Scientist: The target is the Holliday junction resolvase RuvX from the Cyanobacteriota/Melainabacteria group: MILAIDPGKDKTGLAVLDEKAAIIDKLVVFARNLPATIQEYTKKHSITEVVIGQSAAGQILAKKLQAESSNIKLSFVSEKNSSLEARQRYWQENKPRGLWKLIPSSLRIPPVPVDDWAAVILGERHLKG

The starting minibinder is: LNDEIRRRVTARAERVRIGGRNEPHVRARNDSYFDVDARIRLRRAGATEFQTFDFVIKAKGRLNVTFDMRGVPIVEVFFYVLGKLIKKKRINLQ

The predicted pose of the binder on its target:
């Protein structure tokens, strides 16, 4: 399984995907809770690779993970348009109701954080291309 | 001491297929008894600016990283101990 991470300053998205890109788990956490959550997920799941968005925050996270474990396999992936794709994915899975239907999906701002969907997008990019 | 550490750090780079793309993959190894700092510099062919990635490789540890960057002709890996450069490796990617 892979652990995909969409790191942010305040919030971070996590997703666990299998080799067929099936979503096993996903979560949004505060950045301060990220180290403990990663440890919990690596105990709960058989993680063979960590996939991280290639950004300034992603580089900081990757350095930290490497310093804590010398055997972890890391891969950076593109974050290009991942926020837009995460919003679109959110509304596909959570069909809009009422007045939300009138707003194009690219302009609808989800009522909850979608950093977990951004992490799913990054994991899918790594597995599918 | 630095000569001993220098002999025990190595780096390789190659292109690996990730989701149908060929991406730079760096493997580095620290067979010494000391933690080393590794700086990896990459840029696309024709670009003027490097992207720099910094890691710590623990004593007896390894680095295994794939980067999202196509068209990288050369990867440079710098090893430091306590801020002092001990080895530089320049790797051509074809």
């Amino acid at each position: 399984m892979i652990l995909a991470i969409d790191p942010g300053k305040d919030k971070t998205g996590l997703a666990v995907l299998d080799e067929k890109a099936a979503i096993i788990d996903k979560l949004v956490v505060f950045a301060r809770n990220l180290p403990a959550t990663i440890q919990e997920y690596t105990k709960k799941h058989s993680i063979t690779e960590v996939v991280i968005g290639q950004s300034a925050a992603g580089q900081i996270l990757a350095k930290k993970l490497q310093a804590e474990s010398s055997n972890i396999k890391l891969s950076f992936v593109s974050e290009k348009n991942s926020s837009l794709e995460a919003r679109q994915r959110y509304w596909q899975e959570n069909k809009p109701r009422g007045l939300w239907k009138l707003i194009p999906s690219s302009l609808r701002i989800p009522p909850v954080p979608v950093d977990d969907w951004a992490a799913v997008i990054l994991g899918e990019r790594h597995l599918k291309g | 001491l630095n000569d001993e550490i220098r002999r025990r750090v190595t780096a390789r780079a190659e292109r690996v297929r990730i989701g149908g793309r060929n991406e730079p993959h760096v493997r580095a190894r620290n067979d010494s008894y000391f933690d080393v700092d590794a700086r990896i510099r990459l840029r696309r062919a024709g670009a003027t600016e490097f992207q720099t990635f910094d890691f710590v490789i623990k004593a007896k540890g390894r680095l295994n990283v794939t980067f999202d960057m196509r068209g990288v002709p050369i990867v440079e890996v710098f090893f430091y101990v306590l801020g002092k450069l001990i080895k530089k490796k320049r790797i051509n990617l074809q």

Colleague: All structures and binding effects here are computed predictions, not measurements.

Scientist: The first round is T52E, on a binder strand where the threonine only grazes target Q59. What happens?

Colleague: Predicted affinity is essentially unchanged, so the starting design remains the template for further substitutions. Glutamate grazes Q59 too, and probably sits too far out to matter.

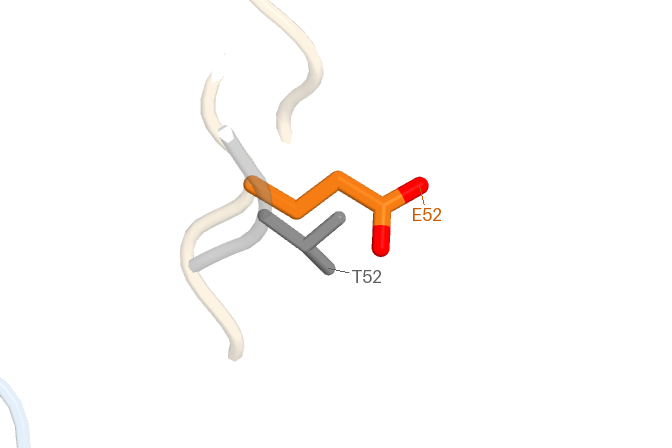
Binder substitution T52E, with no target residue near enough to draw; close-ups show old side chains in gray, new ones in orange and target residues in blue. Here and below, any dashes link polar atoms that lie close in one sampled model; some don't hold up in repeat predictions, and the text doesn't count them.

Scientist: Next come F53Y and F67D together. Binder F53 rests against target Q54, Q59 and F76, and binder F67 also meets F76.

Colleague: That is a large predicted loss, and both are dropped. The binder has no reliable placement on the target. Burying aspartate against an aromatic ring is probably costly, but the added tyrosine hydroxyl could also be responsible.

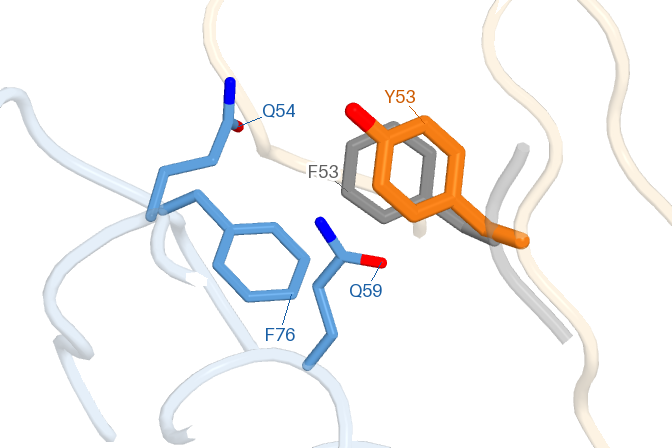
F53Y overlaid on the earlier design's pose, with target Q54, Q59 and F76.

Scientist: What about H25E? That strand histidine has no lasting contact with the target.

Colleague: Predicted affinity increases, and H25E enters the template. The glutamate forms a salt bridge with target K73, so complementary charge is a plausible reason. Elsewhere, binder R21 gains a hydrogen bond to the backbone of target R125, while binder R62 loses its backbone bond with target S70.

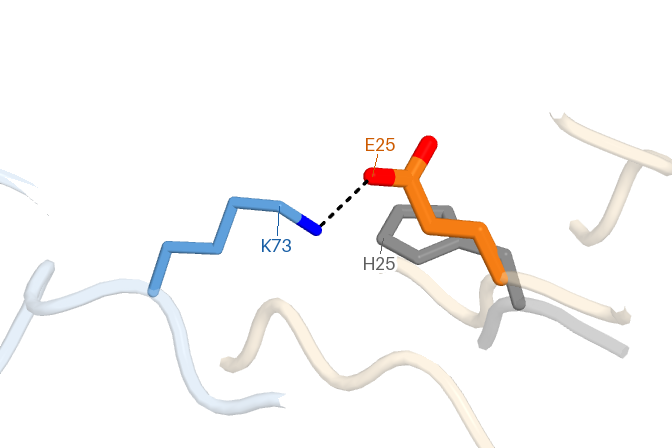
H25E beside target K73.

Scientist: Now I18V with N64E. Binder I18 leans on target H126, while binder N64 touches target K73 and pairs its backbone with L74.

Colleague: The prediction stays level, and neither is kept. Valine still reaches H126, and glutamate preserves the asparagine's contacts while adding a salt bridge to K73. Binder D68 now packs against target Q54, but R21 loses its bond to R125. These changes may offset each other.

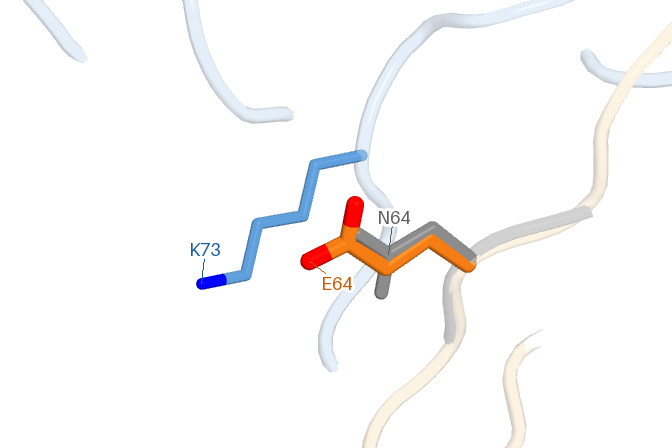
N64E beside target K73.

Scientist: Does T52E behave differently with H25E present? The threonine still just brushes target Q59.

Colleague: Again, predicted affinity holds steady, and T52 stays. Glutamate makes the same glancing contact, which suggests this position contributes little.

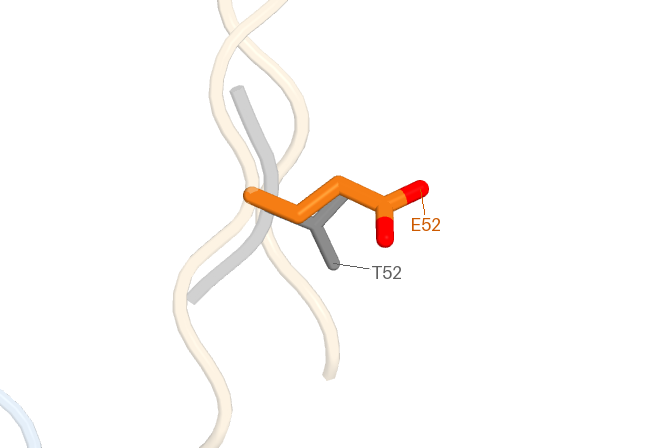
T52E, with no target residue within drawing range.

Scientist: And M69N, in a binder loop where methionine skims target Q54?

Colleague: There is no appreciable predicted change, so it is set aside. Asparagine has no persistent target contact, while binder G19 picks up a backbone bond with target G129. The methionine's light touch seems dispensable.

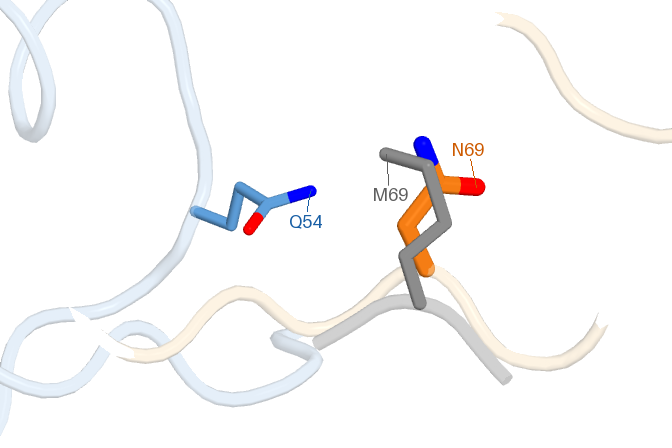
M69N near target Q54.

Scientist: L63M changes a binder strand residue that lies against Q66 in a target helix. How does it fare?

Colleague: About the same in predicted affinity, and leucine is retained. Methionine also lies against Q66, apparently supplying a comparable nonpolar surface.

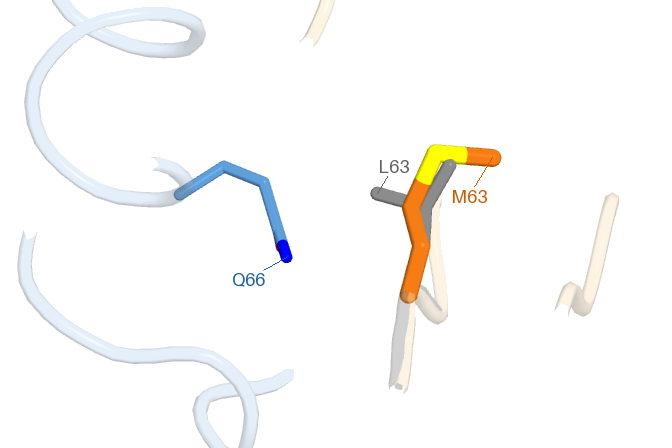
L63M beside target Q66.

Scientist: R44E reverses a charge on a binder strand, at a position with no regular target contact.

Colleague: It brings a predicted gain and joins H25E in the template. Glutamate makes no regular contact either, although binder R62 recovers its backbone bond with target S70. The effect may be indirect, through the binder's fold or overall charge; the contacts do not settle it.

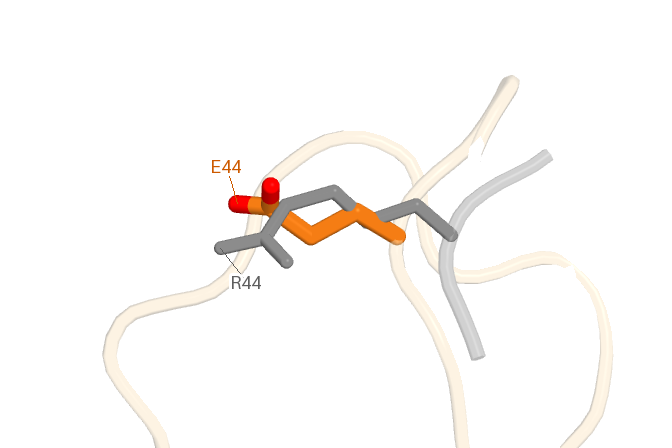
R44E, with no target residue close enough to show.

Scientist: What does K58Y do? This binder loop lysine sits against target S70.

Colleague: Predicted affinity decreases sharply, so lysine stays. Tyrosine settles against target A67 instead and hydrogen-bonds to its backbone, while the R62 bond with S70 disappears. The ring may shift how the loop meets the end of the target helix, at a cost its new bond cannot repay.

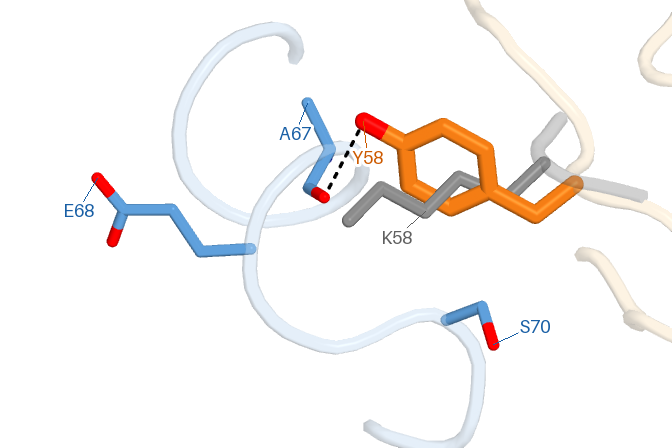
K58Y with target A67, E68 and S70.

Scientist: Back at the binder methionine that skims target Q54, what about M69R?

Colleague: A predicted loss, and it is discarded. Arginine hardly touches Q54 either, and binder R62 loses its bond with target S70. Since asparagine is tolerated here, arginine's length or charge may be the trouble, but its own contacts give little explanation.

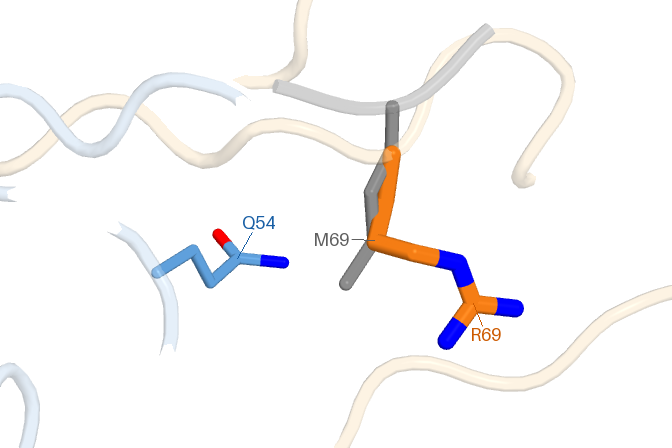
M69R near target Q54.

Scientist: Then L63Y with T66L. Binder L63 contacts target Q66; binder T66 touches target S75 and makes backbone hydrogen bonds with L74 and F76.

Colleague: The predicted loss is large, and the template stands. No dependable bound arrangement emerges. Tyrosine may crowd the helix, or losing threonine, whose branched side chain favors strands, may weaken the pairing. This round cannot separate the two.

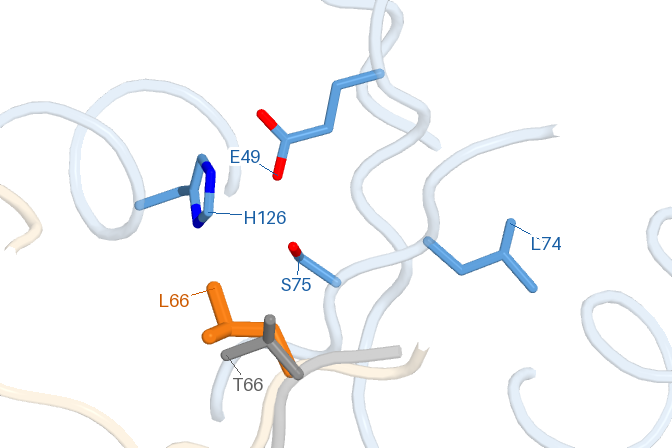
T66L superimposed on the earlier design's pose, with target E49, L74, S75 and H126.

Scientist: L63M returns, now with R44E present. The leucine still rests on target Q66.

Colleague: This time predicted affinity decreases, so L63 remains. Methionine still meets Q66, and the contacts do not account for the difference. Evidently a substitution that is neutral on one template need not be neutral on another.

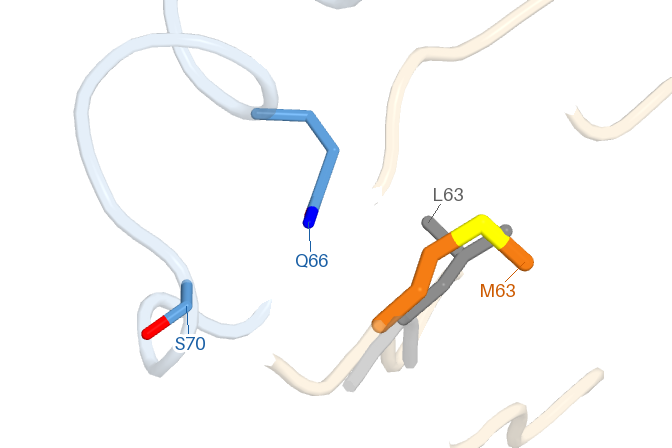
L63M with target Q66 and S70.

Scientist: How about V65T? That binder strand valine nestles against target L74 and F76.

Colleague: Predicted affinity falls steeply, and valine is kept. The variant finds no convincing position on the target. Threonine has nearly the same shape but trades a methyl for a hydroxyl, so the likely cost is burying a polar group against hydrophobic side chains.

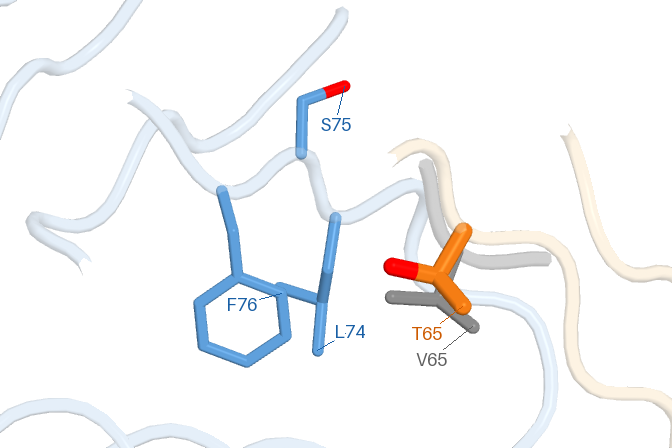
V65T with target L74, S75 and F76.

Scientist: K58W puts tryptophan in place of the binder lysine that touches target S70.

Colleague: The result is a predicted loss, and it is not adopted. Tryptophan lies against target A67 and E68 and bonds to the A67 backbone. Binder R21 gains contact with target G129, and binder Q51 bonds to target Q54, but the R62 bond with S70 goes. As with tyrosine, moving from S70 toward A67 seems a poor exchange.

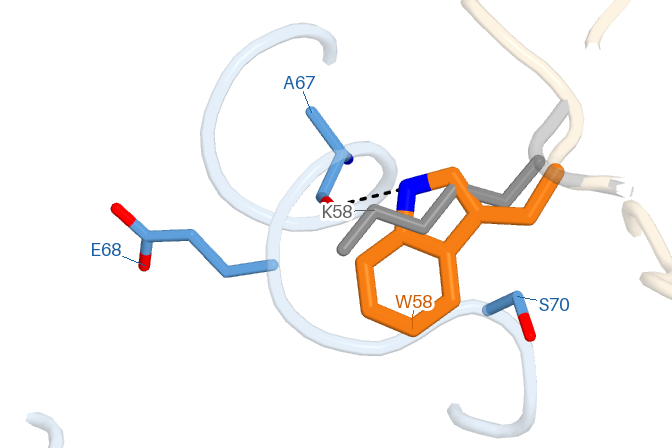
K58W with target A67, E68 and S70.

Scientist: Now Y33D and K58P, both in binder loops. Y33 has no consistent target contact, and K58 touches target S70.

Colleague: Together they give a predicted gain, and both enter the template. Aspartate makes no consistent contact, while proline stays against S70. Binder Q51 bonds to target Q54, and binder R70 to the backbone of target G129. The R62 bond with S70 is lost here too, so that alone cannot explain the earlier losses. Proline may stiffen the loop usefully, or aspartate may act indirectly; neither can take sole credit.

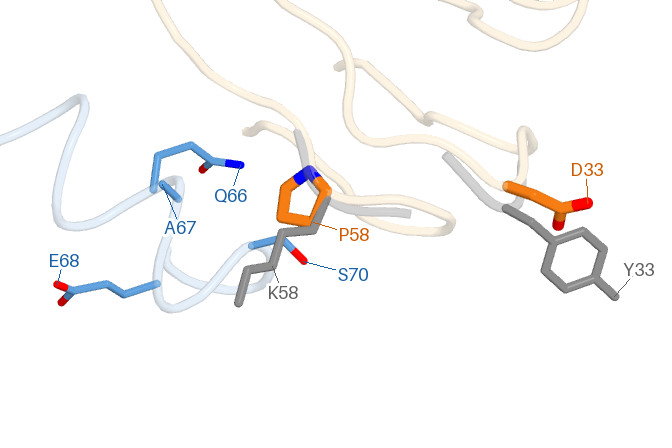
K58P and Y33D, with target Q66, A67, E68 and S70.

Scientist: What follows from R21A with P58L? Binder R21 now bonds to the backbones of target R125 and H126 and lies against H126 and G129. P58 contacts target S70.

Colleague: A large predicted loss, so both are rejected. Alanine has no stable contact, and leucine moves to target A67. The new Q51 and R70 bonds vanish, as does binder F55's contact with target F76. Binder E25 regains its K73 salt bridge, absent in the current template, but that does not compensate. Losing the arginine's reach, the proline's rigidity or both could be the cause.

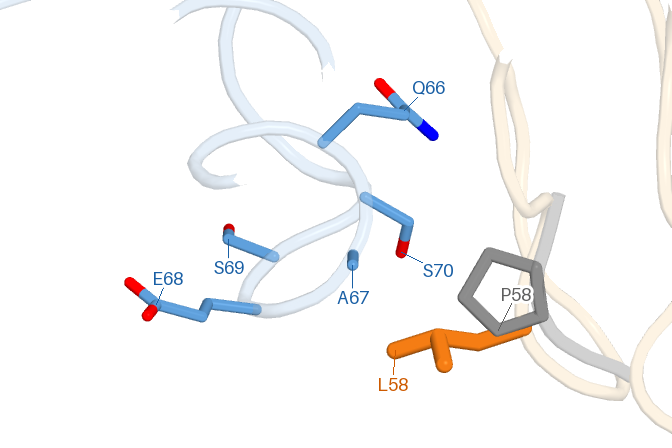
P58L with target Q66, A67, E68, S69 and S70.

Scientist: And R21I with F53L? Binder R21 holds the target's C-terminal end, while binder F53 covers target Q54, Q59 and F76.

Colleague: Predicted affinity drops heavily, and neither is carried forward. Isoleucine touches only G129, and its side chain cannot donate hydrogen bonds. Leucine keeps Q59 and F76 but misses Q54, and binder F55 loses F76. Binder D68 gains a backbone bond with F76, and the E25 salt bridge returns. Weaker anchoring or looser aromatic packing probably outweighs those additions.

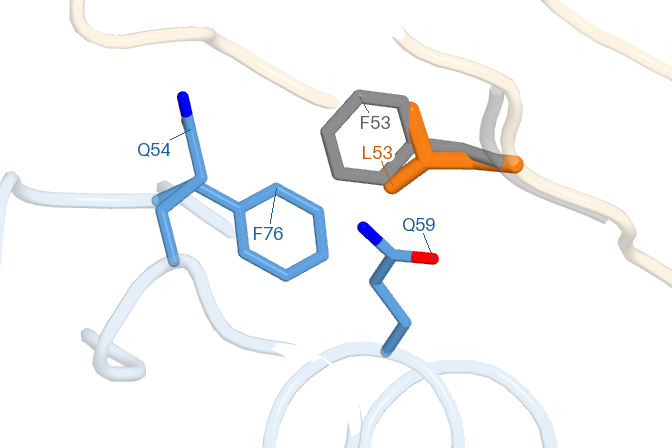
F53L with target Q54, Q59 and F76.

Scientist: What about D54G, where the binder's strand aspartate only brushes target K63?

Colleague: It produces a large predicted loss, and D54 stays. Glycine still brushes K63, and binder E25 and N64 even gain contacts with target K73, so the contacts do not explain it. Flexible glycine may destabilize the strand that presents F53 and F55.

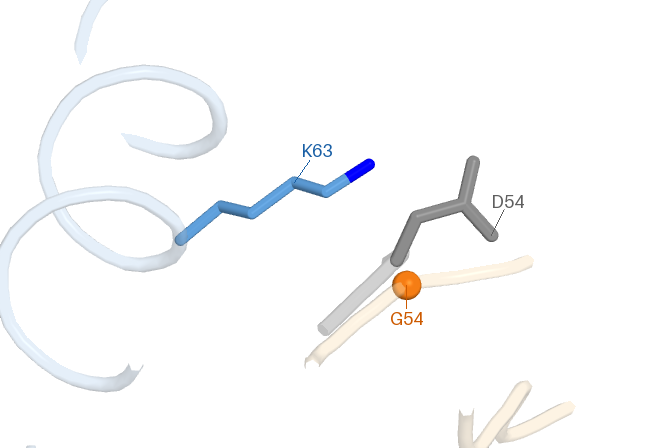
D54G near target K63.

Scientist: Which design is best overall?

Colleague: The template carrying H25E, Y33D, R44E and K58P, which has a confidently modelled interface and a large predicted gain over the start: LNDEIRRRVTARAERVRIGGRNEPEVRARNDSDFDVDARIRLREAGATEFQTFDFVIPAKGRLNVTFDMRGVPIVEVFFYVLGKLIKKKRINLQ

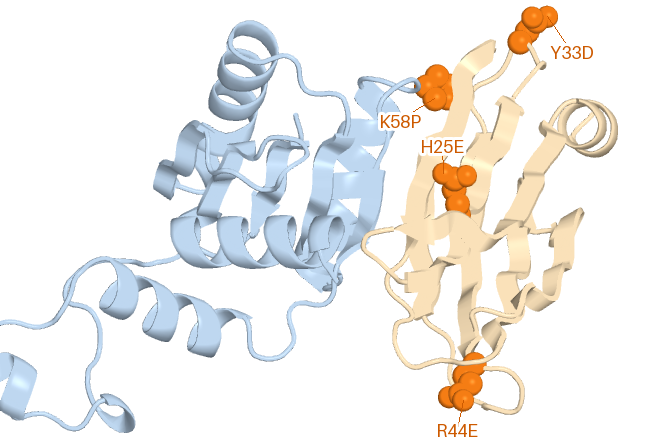
The final complex, with the target in pale blue, the binder in pale orange and side chains differing from the start as orange spheres.

Scientist: So what does this target want from a binder?

Colleague: The predictions favor a strand that pairs with the backbone of target L74 and F76, through binder N64 and T66, with D68 bonding to target Q54 and S78. Around target F76 they favor nonpolar side chains: valine at binder position 65 and phenylalanines at 53, 55 and 67. F55 and L63 also cover the target helix at Q66. V65 has the clearest individual support, since F53 and F67 change only in paired substitutions.

At the edges, the favored design has I18 against target H126, arginines at 21 and 70 bonding to the target's C-terminal backbone, Q51 bonding to target Q54, and proline at 58 against target S70. Glutamates at binder positions 25 and 44 each bring a predicted gain, though neither holds a steady target contact in the final model.

The predictions argue against polar groups in the hydrophobic patch, large aromatics at binder position 58, arginine at 69 and glycine at 54. They also caution against removing R21, although it is never changed alone, and against assuming that an extra hydrogen bond or salt bridge means a predicted gain.